# Designing a minibinder for MraZ

The binder covers a surface of the bacterial transcriptional regulator MraZ where helices meet strands, with leucines and aromatic rings bordered by charged side chains. All structures and binding effects here are computed estimates, untested by experiment.

Target: MFIGEYLHNLDSKRRLAVPAKFRKDLGKRAIITRGLDSCLFVYPLTEWEKVAKRLSELPTGQKDTRDFVRLFLAGAADVELDNLGRILIPDFLSEYAILKGEASIIGVFRRIEIWNKERWQTYRKEIERSTDKLAEKLGEIGAY

Starting binder, 63 residues in three helices: SKVEAERAYLKYMAMVMGDELAAEDTIRKAERLKEENPEHREEYEELLEQLERILEKIREENQ

Computed backbone of the complex, before any changes:
């Protein structure tokens, strides 16, 4: 299980240190993919197998399904942790996630997410404002 | 069309990811797209209904 937020730097060769607390559960090999909001998803192989199984169960008789499967798999990469616990982020994924210098690394239970630092800070602030508004609304109507 | 491609992408992402957080993220993104594209409001409302059913199914499987 991955929990927490960490800030690490990409080096000049696009290597990123995986937080030490994540390395045991991630294992020596992982799959990295495009995420939903210009971030990257990083999976242990066991979790990737579940994602791959659901992907294989989509109805491939439809063109939209086949197109999605191709784009999703083309956006995935097999990576290994080196002796210093770093992964090499493929260039096309680094570009997709706008990774330059600093990256926010987020534990999300069964996967890791890698974000551009500034984009993560903006997204987190947006979530915090929405959560505060919901709490205020529930307090106003007495819902609990 | 572009709207159809975006709808298919979000739907398939929600189905493939199989977790509540990813499904909730697809819903949040669909809500933004609906607000940004008022001429396609009905298409995005249909997508939101589909995404909510996918989220419900994920919750049931995780219970």

Each trial modifies the parent, the best design so far, and is compared with it. Substitutions always belong to the binder.

## Trial 1: K2R/G18F

K2 has no steady target contact, and loop residue G18 grazes target R54. What happens with arginine and phenylalanine?

Prediction: The variant greatly underperforms in silico, with no reliable pose. The loop may need glycine's flexibility, though neither substitution is isolated.

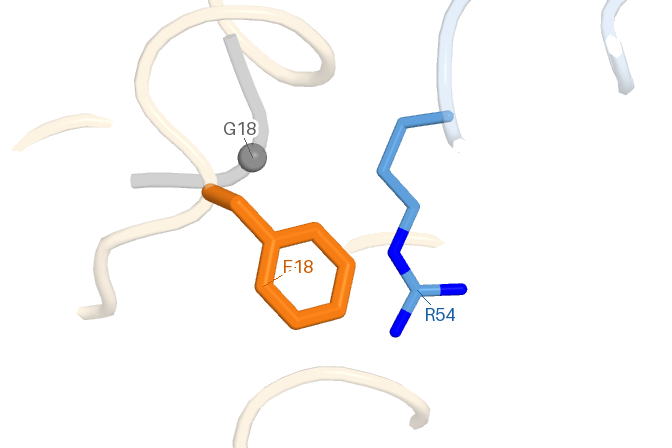
G18F near target R54, with the old residue gray, the new one orange and the target blue. Here and below, any dashes link polar atoms that lie close in one sampled model; the text goes by what most predictions agree on, which may be fewer bonds.

## Trial 2: E4S/Y12N/M15I

In helix 1, E4 lacks a steady partner and M15 touches target L58. Y12 lies against target L58, D64, T65 and F68, hydrogen bonding to Q62 and T65. How do serine, asparagine and isoleucine fare?

Prediction: Together they outperform the parent in silico and are carried forward. S4 gains a hydrogen bond to target D64, N12 keeps L58 and F68, and I15 keeps L58. Removing a negative charge near D64 may help, but the credit cannot be divided.

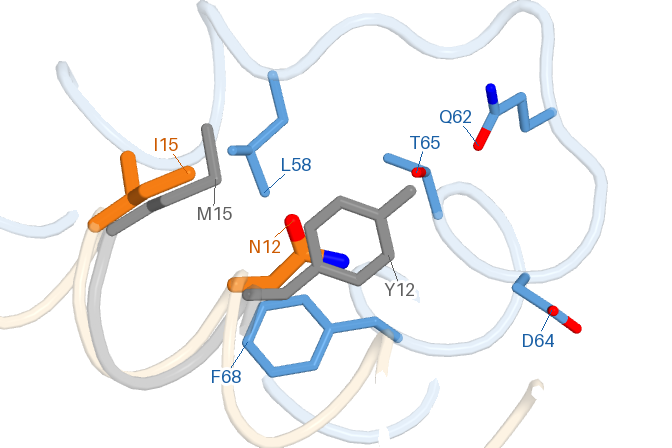
Y12N and M15I with target L58, Q62, D64, T65 and F68.

## Trial 3: T26W

T26, in helix 2, rests against target L36. What does tryptophan do here?

Prediction: It underperforms in silico by a wide margin. W26 still touches L36, but binder M13 loses that contact, V16 loses target F72 and S4 loses its hydrogen bond. Despite new contacts elsewhere, the bulky ring probably displaces helix 1.

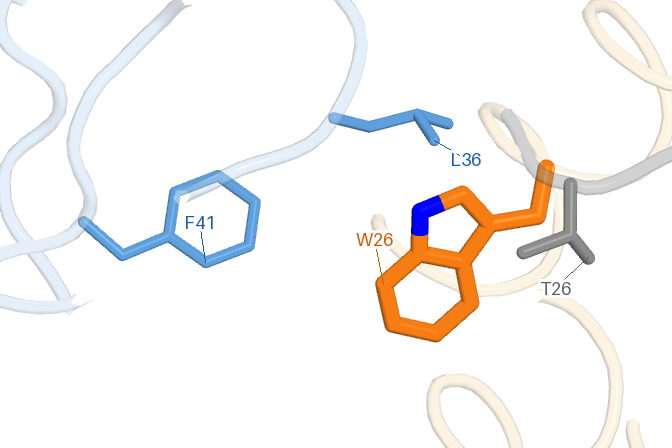
T26W beside target L36 and F41.

## Trial 4: E52N

E52, in helix 3, makes no lasting target contact. Does removing its charge matter?

Prediction: The variant roughly matches the parent in silico and is not kept. N52 also lacks a target partner, which likely explains the result.

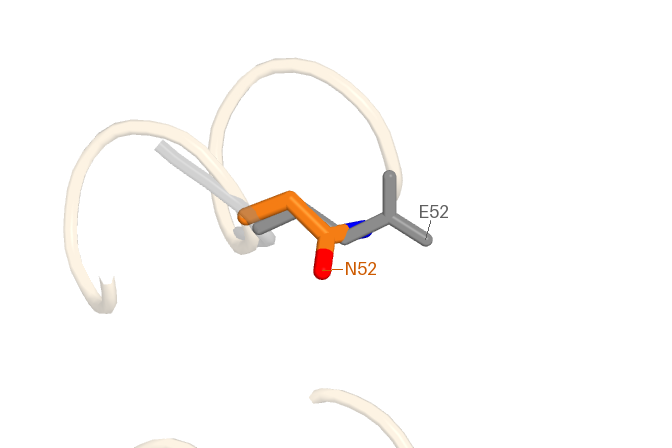
E52N, with no target residue close enough to draw.

## Trial 5: M17H

M17 ends helix 1 against target F41, Y43 and F72, its backbone hydrogen bonded to R54. How does histidine compare?

Prediction: Histidine outperforms methionine in silico and joins the parent. It keeps those contacts and adds a hydrogen bond to target Y43. A ring with polar nitrogens seems to suit an aromatic pocket that offers a hydroxyl.

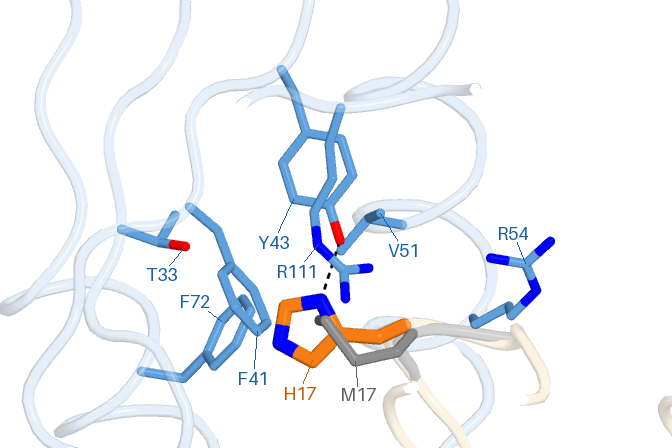
M17H among target residues including F41, Y43, R54 and F72.

## Trial 6: G18N/D19P/R32K

In the loop, G18 brushes target R54 and D19 forms a salt bridge with target R111. R32, in helix 2, grazes target D37. What follows from changing all three?

Prediction: The design severely underperforms in silico, and its placement is uncertain. Proline cannot keep the salt bridge and, together with the loss of glycine, may distort the turn.

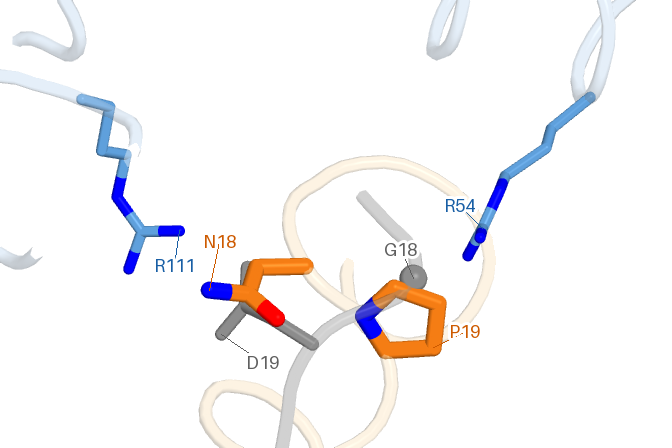
D19P and G18N near target R54 and R111.

## Trial 7: L21K/D25M/T26F

Along helix 2, L21 touches target V108 and T26 touches target L36. D25 hydrogen bonds to target Y123 near the like-charged D37. How does this face respond to lysine, methionine and phenylalanine?

Prediction: In silico, the variant underperforms heavily and finds no convincing pose. Charge at a hydrophobic contact and renewed bulk at position 26 are both plausible causes.

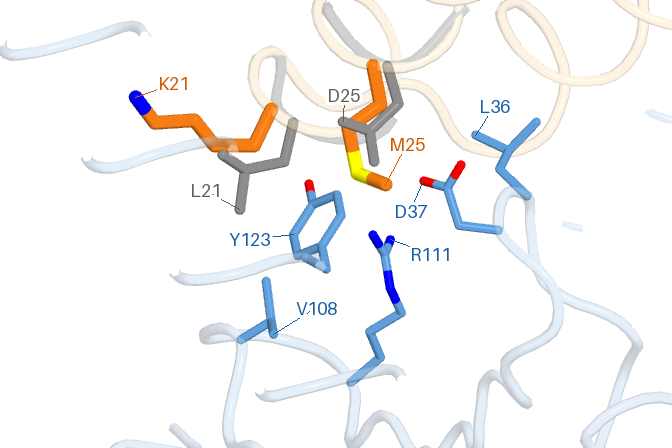
D25M and L21K laid onto the parent's pose, near target L36, D37, V108, R111 and Y123.

## Trial 8: N12F/D25S

N12 contacts target L58 and F68, while D25 sits by target D37 and bonds to Y123. What if the first grows and the second shrinks?

Prediction: The pair greatly underperforms in silico. F12 additionally reaches target L55, V69 and F72, while S25 makes only glancing contacts. Binder M13 and V16 both lose target F68, and V16 loses L58, suggesting that the ring competes with its neighbors.

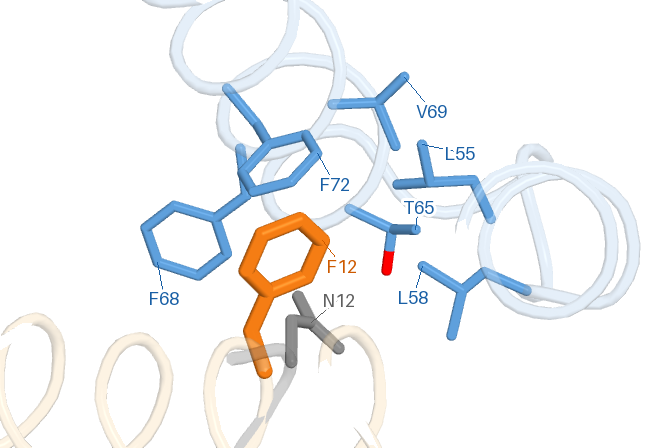
N12F among target L55, L58, T65, F68, V69 and F72.

## Trial 9: A8V/N12R/V16I

A8 touches target D64, N12 meets target L58 and F68, and V16 nestles among target L55, L58, F68 and F72. What comes of enlarging all three?

Prediction: The result underperforms sharply in silico. R12 hydrogen bonds to target T65 and the D64 backbone, and I16 keeps valine's contacts, but binder positions 4, 8 and 15 lose theirs. The added bulk may unseat helix 1.

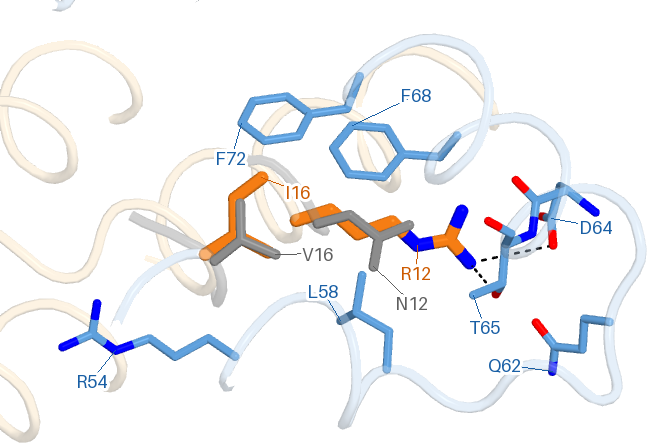
V16I and N12R with target residues including L58, D64, T65 and F68.

## Trial 10: H17D

H17 sits against target F41, Y43 and F72. How does aspartate fare in its place?

Prediction: It strongly underperforms in silico. D17 keeps the hydrogen bonds but loses the aromatic packing. It pairs with target R111 while binder D19 loses that salt bridge, so the design apparently gives up packing merely to relocate a charge pair.

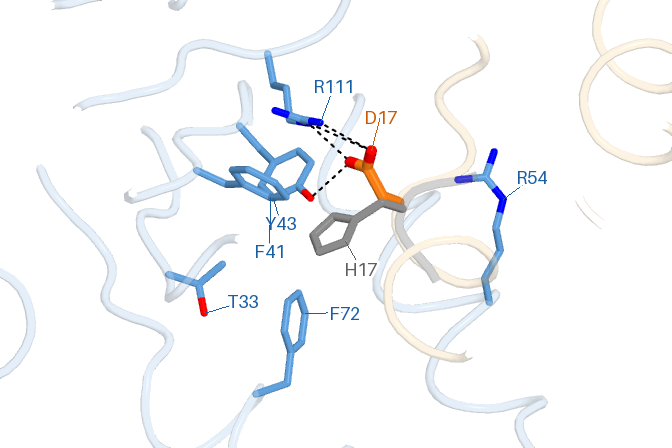
H17D with target residues including F41, Y43, F72 and R111.

## Trial 11: A5Y/L10E/N12Q

In helix 1, A5 skims target D64, L10 has no steady partner, and N12 touches target L58 and F68. What do tyrosine, glutamate and glutamine bring?

Prediction: This combination underperforms by a large margin in silico. No dependable pose emerges, so contacts cannot explain why.

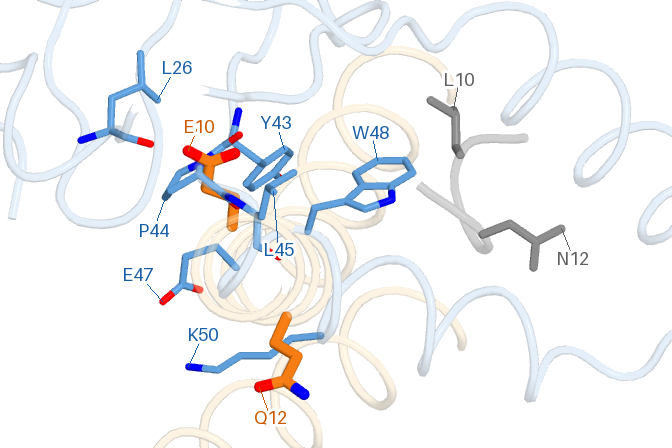
N12Q and L10E laid onto the parent's pose, with target residues including Y43, E47, W48 and K50.

## Trial 12: M13I/G18W/D25L

M13, in helix 1, spans target L36, F68 and F72. G18 grazes target R54, and D25 bonds to target Y123. What is the effect of three hydrophobic replacements?

Prediction: They greatly underperform in silico. W18 leans on target R54 and L25 on L36 and D37, but I13 misses F72, and binder T26 loses L36. Methionine's reach may matter, as may the loop glycine.

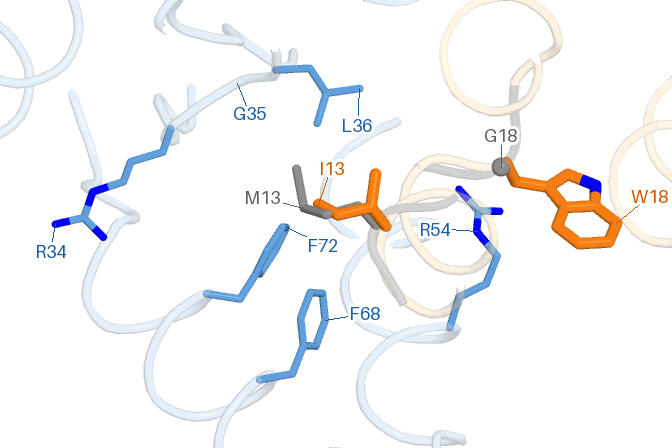
M13I and G18W with target residues including L36, R54, F68 and F72.

## Trial 13: A22F

A22, in helix 2, only just reaches target L36 and R111. What happens when it becomes phenylalanine?

Prediction: The variant underperforms steeply in silico. F22 presses against target L36, F41 and R111, but binder V16 and H17 lose target F72, and S4 loses its hydrogen bond. The ring probably acts as a wedge.

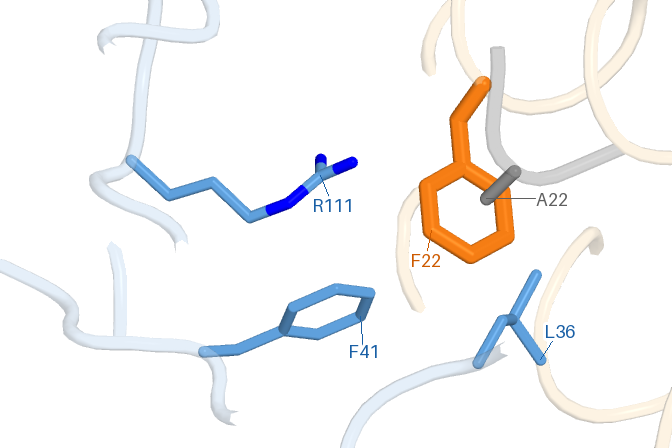
A22F beside target L36, F41 and R111.

## Trial 14: Y9H/A22K

Y9, in helix 1, lies on target F68, and A22 skirts target L36 and R111. How do histidine and lysine compare?

Prediction: In silico they underperform drastically, leaving the pose unresolved. Lysine may be crowded or repelled by R111, and histidine may cover F68 less well.

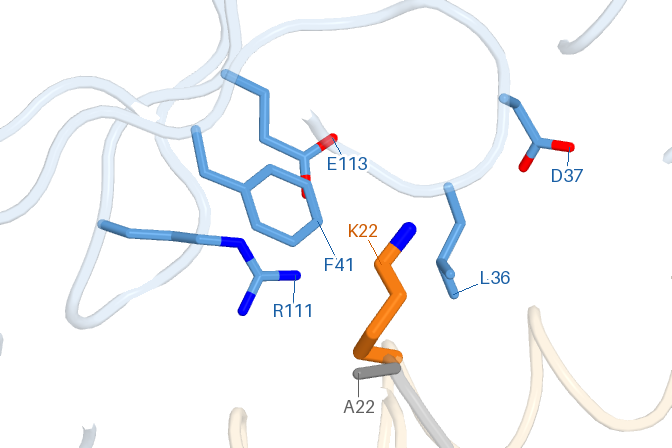
A22K near target L36, D37, F41, R111 and E113.

## Trial 15: S4A/I15M

S4 hydrogen bonds to target D64, and I15 touches target L58. What if the hydroxyl goes and methionine returns?

Prediction: The variant underperforms the parent in silico. M15 still meets L58, whereas A4 only brushes D64. The missing hydrogen bond is a likely cause, though it is not tested alone.

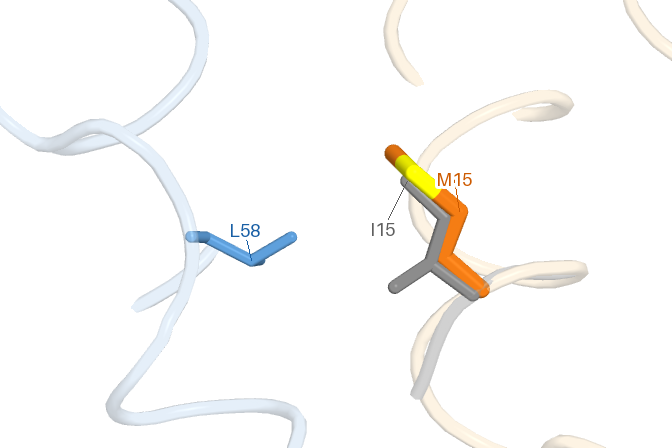
I15M beside target L58.

## Trial 16: D25S/E31K

In helix 2, D25 bonds to target Y123 close to the negative D37, and E31 has no steady partner. What do serine and lysine change?

Prediction: This pair outperforms the parent in silico and is carried forward. S25 touches target L36 and hydrogen bonds to D37, although binder K29 loses its salt bridge to D37. K31 makes no lasting contact. Trading repulsion for a hydrogen bond plausibly helps, but E31K may contribute. In hindsight, N12F looks the likelier problem in trial 8.

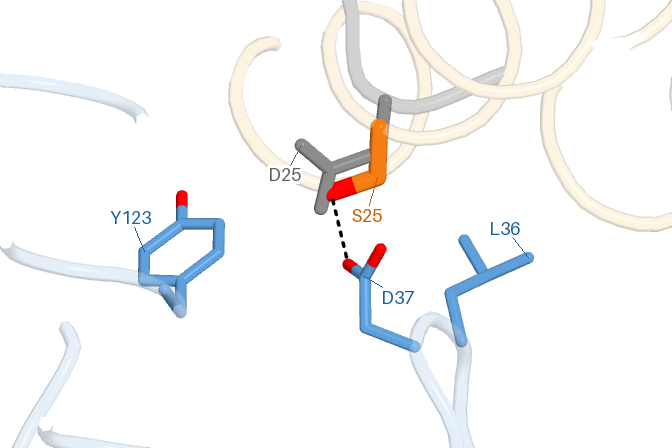
D25S with target L36, D37 and Y123.

## Trial 17: A22V/E52N

A22 lightly touches target L36 and R111, while E52 has no steady contact. How do valine and asparagine fare?

Prediction: They underperform in silico. V22 gains target F41, but binder S25 loses its bond to D37, T26 loses L36 and V16 loses F72. Since E52N alone changes little in trial 4, crowding by valine is the probable cause.

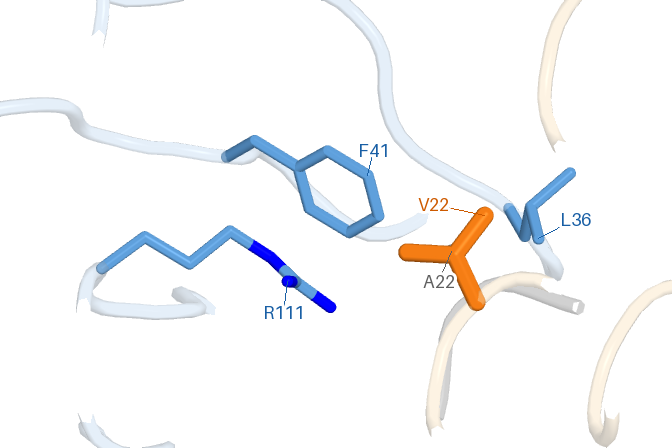
A22V beside target L36, F41 and R111.

## Trial 18: A5R/A8D/V16Y

A5 and A8 graze target D64, and V16 sits among target L55, L58, F68 and F72. What results from two charges and a tyrosine?

Prediction: The design greatly underperforms in silico and cannot be placed reliably. Tyrosine may overfill valine's pocket, and D8 may repel target D64.

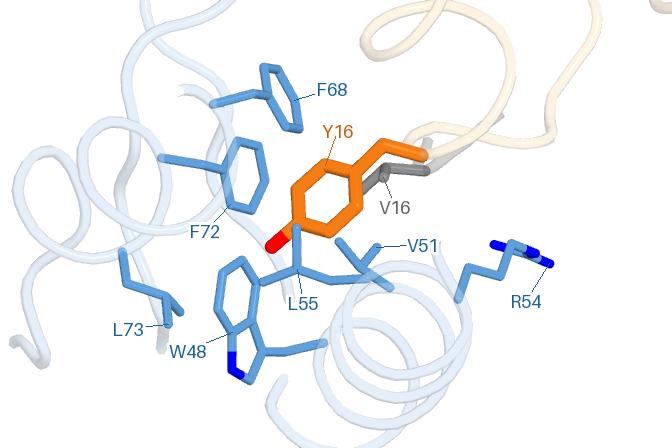
V16Y laid onto the parent's pose, among target residues including V51, L55, F68 and F72.

## The resulting design

The overall best carries E4S/Y12N/M15I/M17H/D25S/E31K: SKVSAERAYLKNMAIVHGDELAAESTIRKAKRLKEENPEHREEYEELLEQLERILEKIREENQ

It far outperforms the starting design in silico, with a confidently predicted interface. In this model, binder R28 also forms a salt bridge with target D37 and a hydrogen bond to Y123.

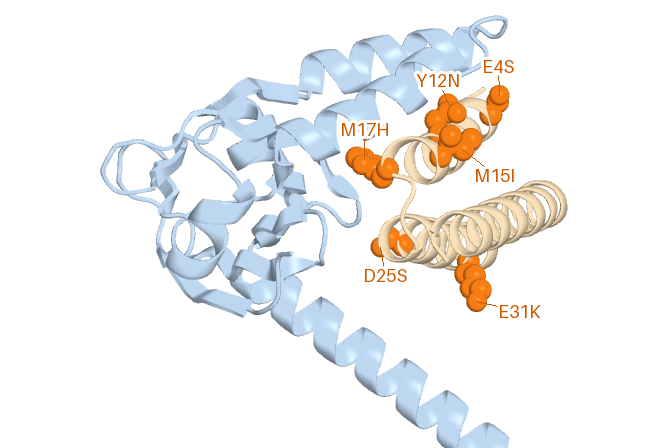
The final complex, with MraZ pale blue, the binder pale orange and the substituted side chains as orange spheres.

## What MraZ wants from a binder

The predictions favor a first helix that covers the target's hydrophobic patch without crowding it. Binder Y9, M13 and V16 supply an aromatic ring, a long flexible chain and a compact branched one around target F68, with a small N12 alongside. Position 17 does best with histidine, which combines aromatic packing with a hydrogen bond to target Y43.

At the edges, the models favor serines at binder positions 4 and 25, facing target D64 and D37, and an acidic residue at 19, facing R111. Binder L21 and T26 provide modest packing against target V108 and L36. Most of these preferences come from combined substitutions and remain tentative.

The single substitutions argue most clearly against large rings at binder positions 22 and 26 and aspartate at 17. Combined ones also discourage enlarging N12 or V16 and replacing G18. Across this surface, predicted binding tends to suffer when a new contact costs the neighboring residues their packing.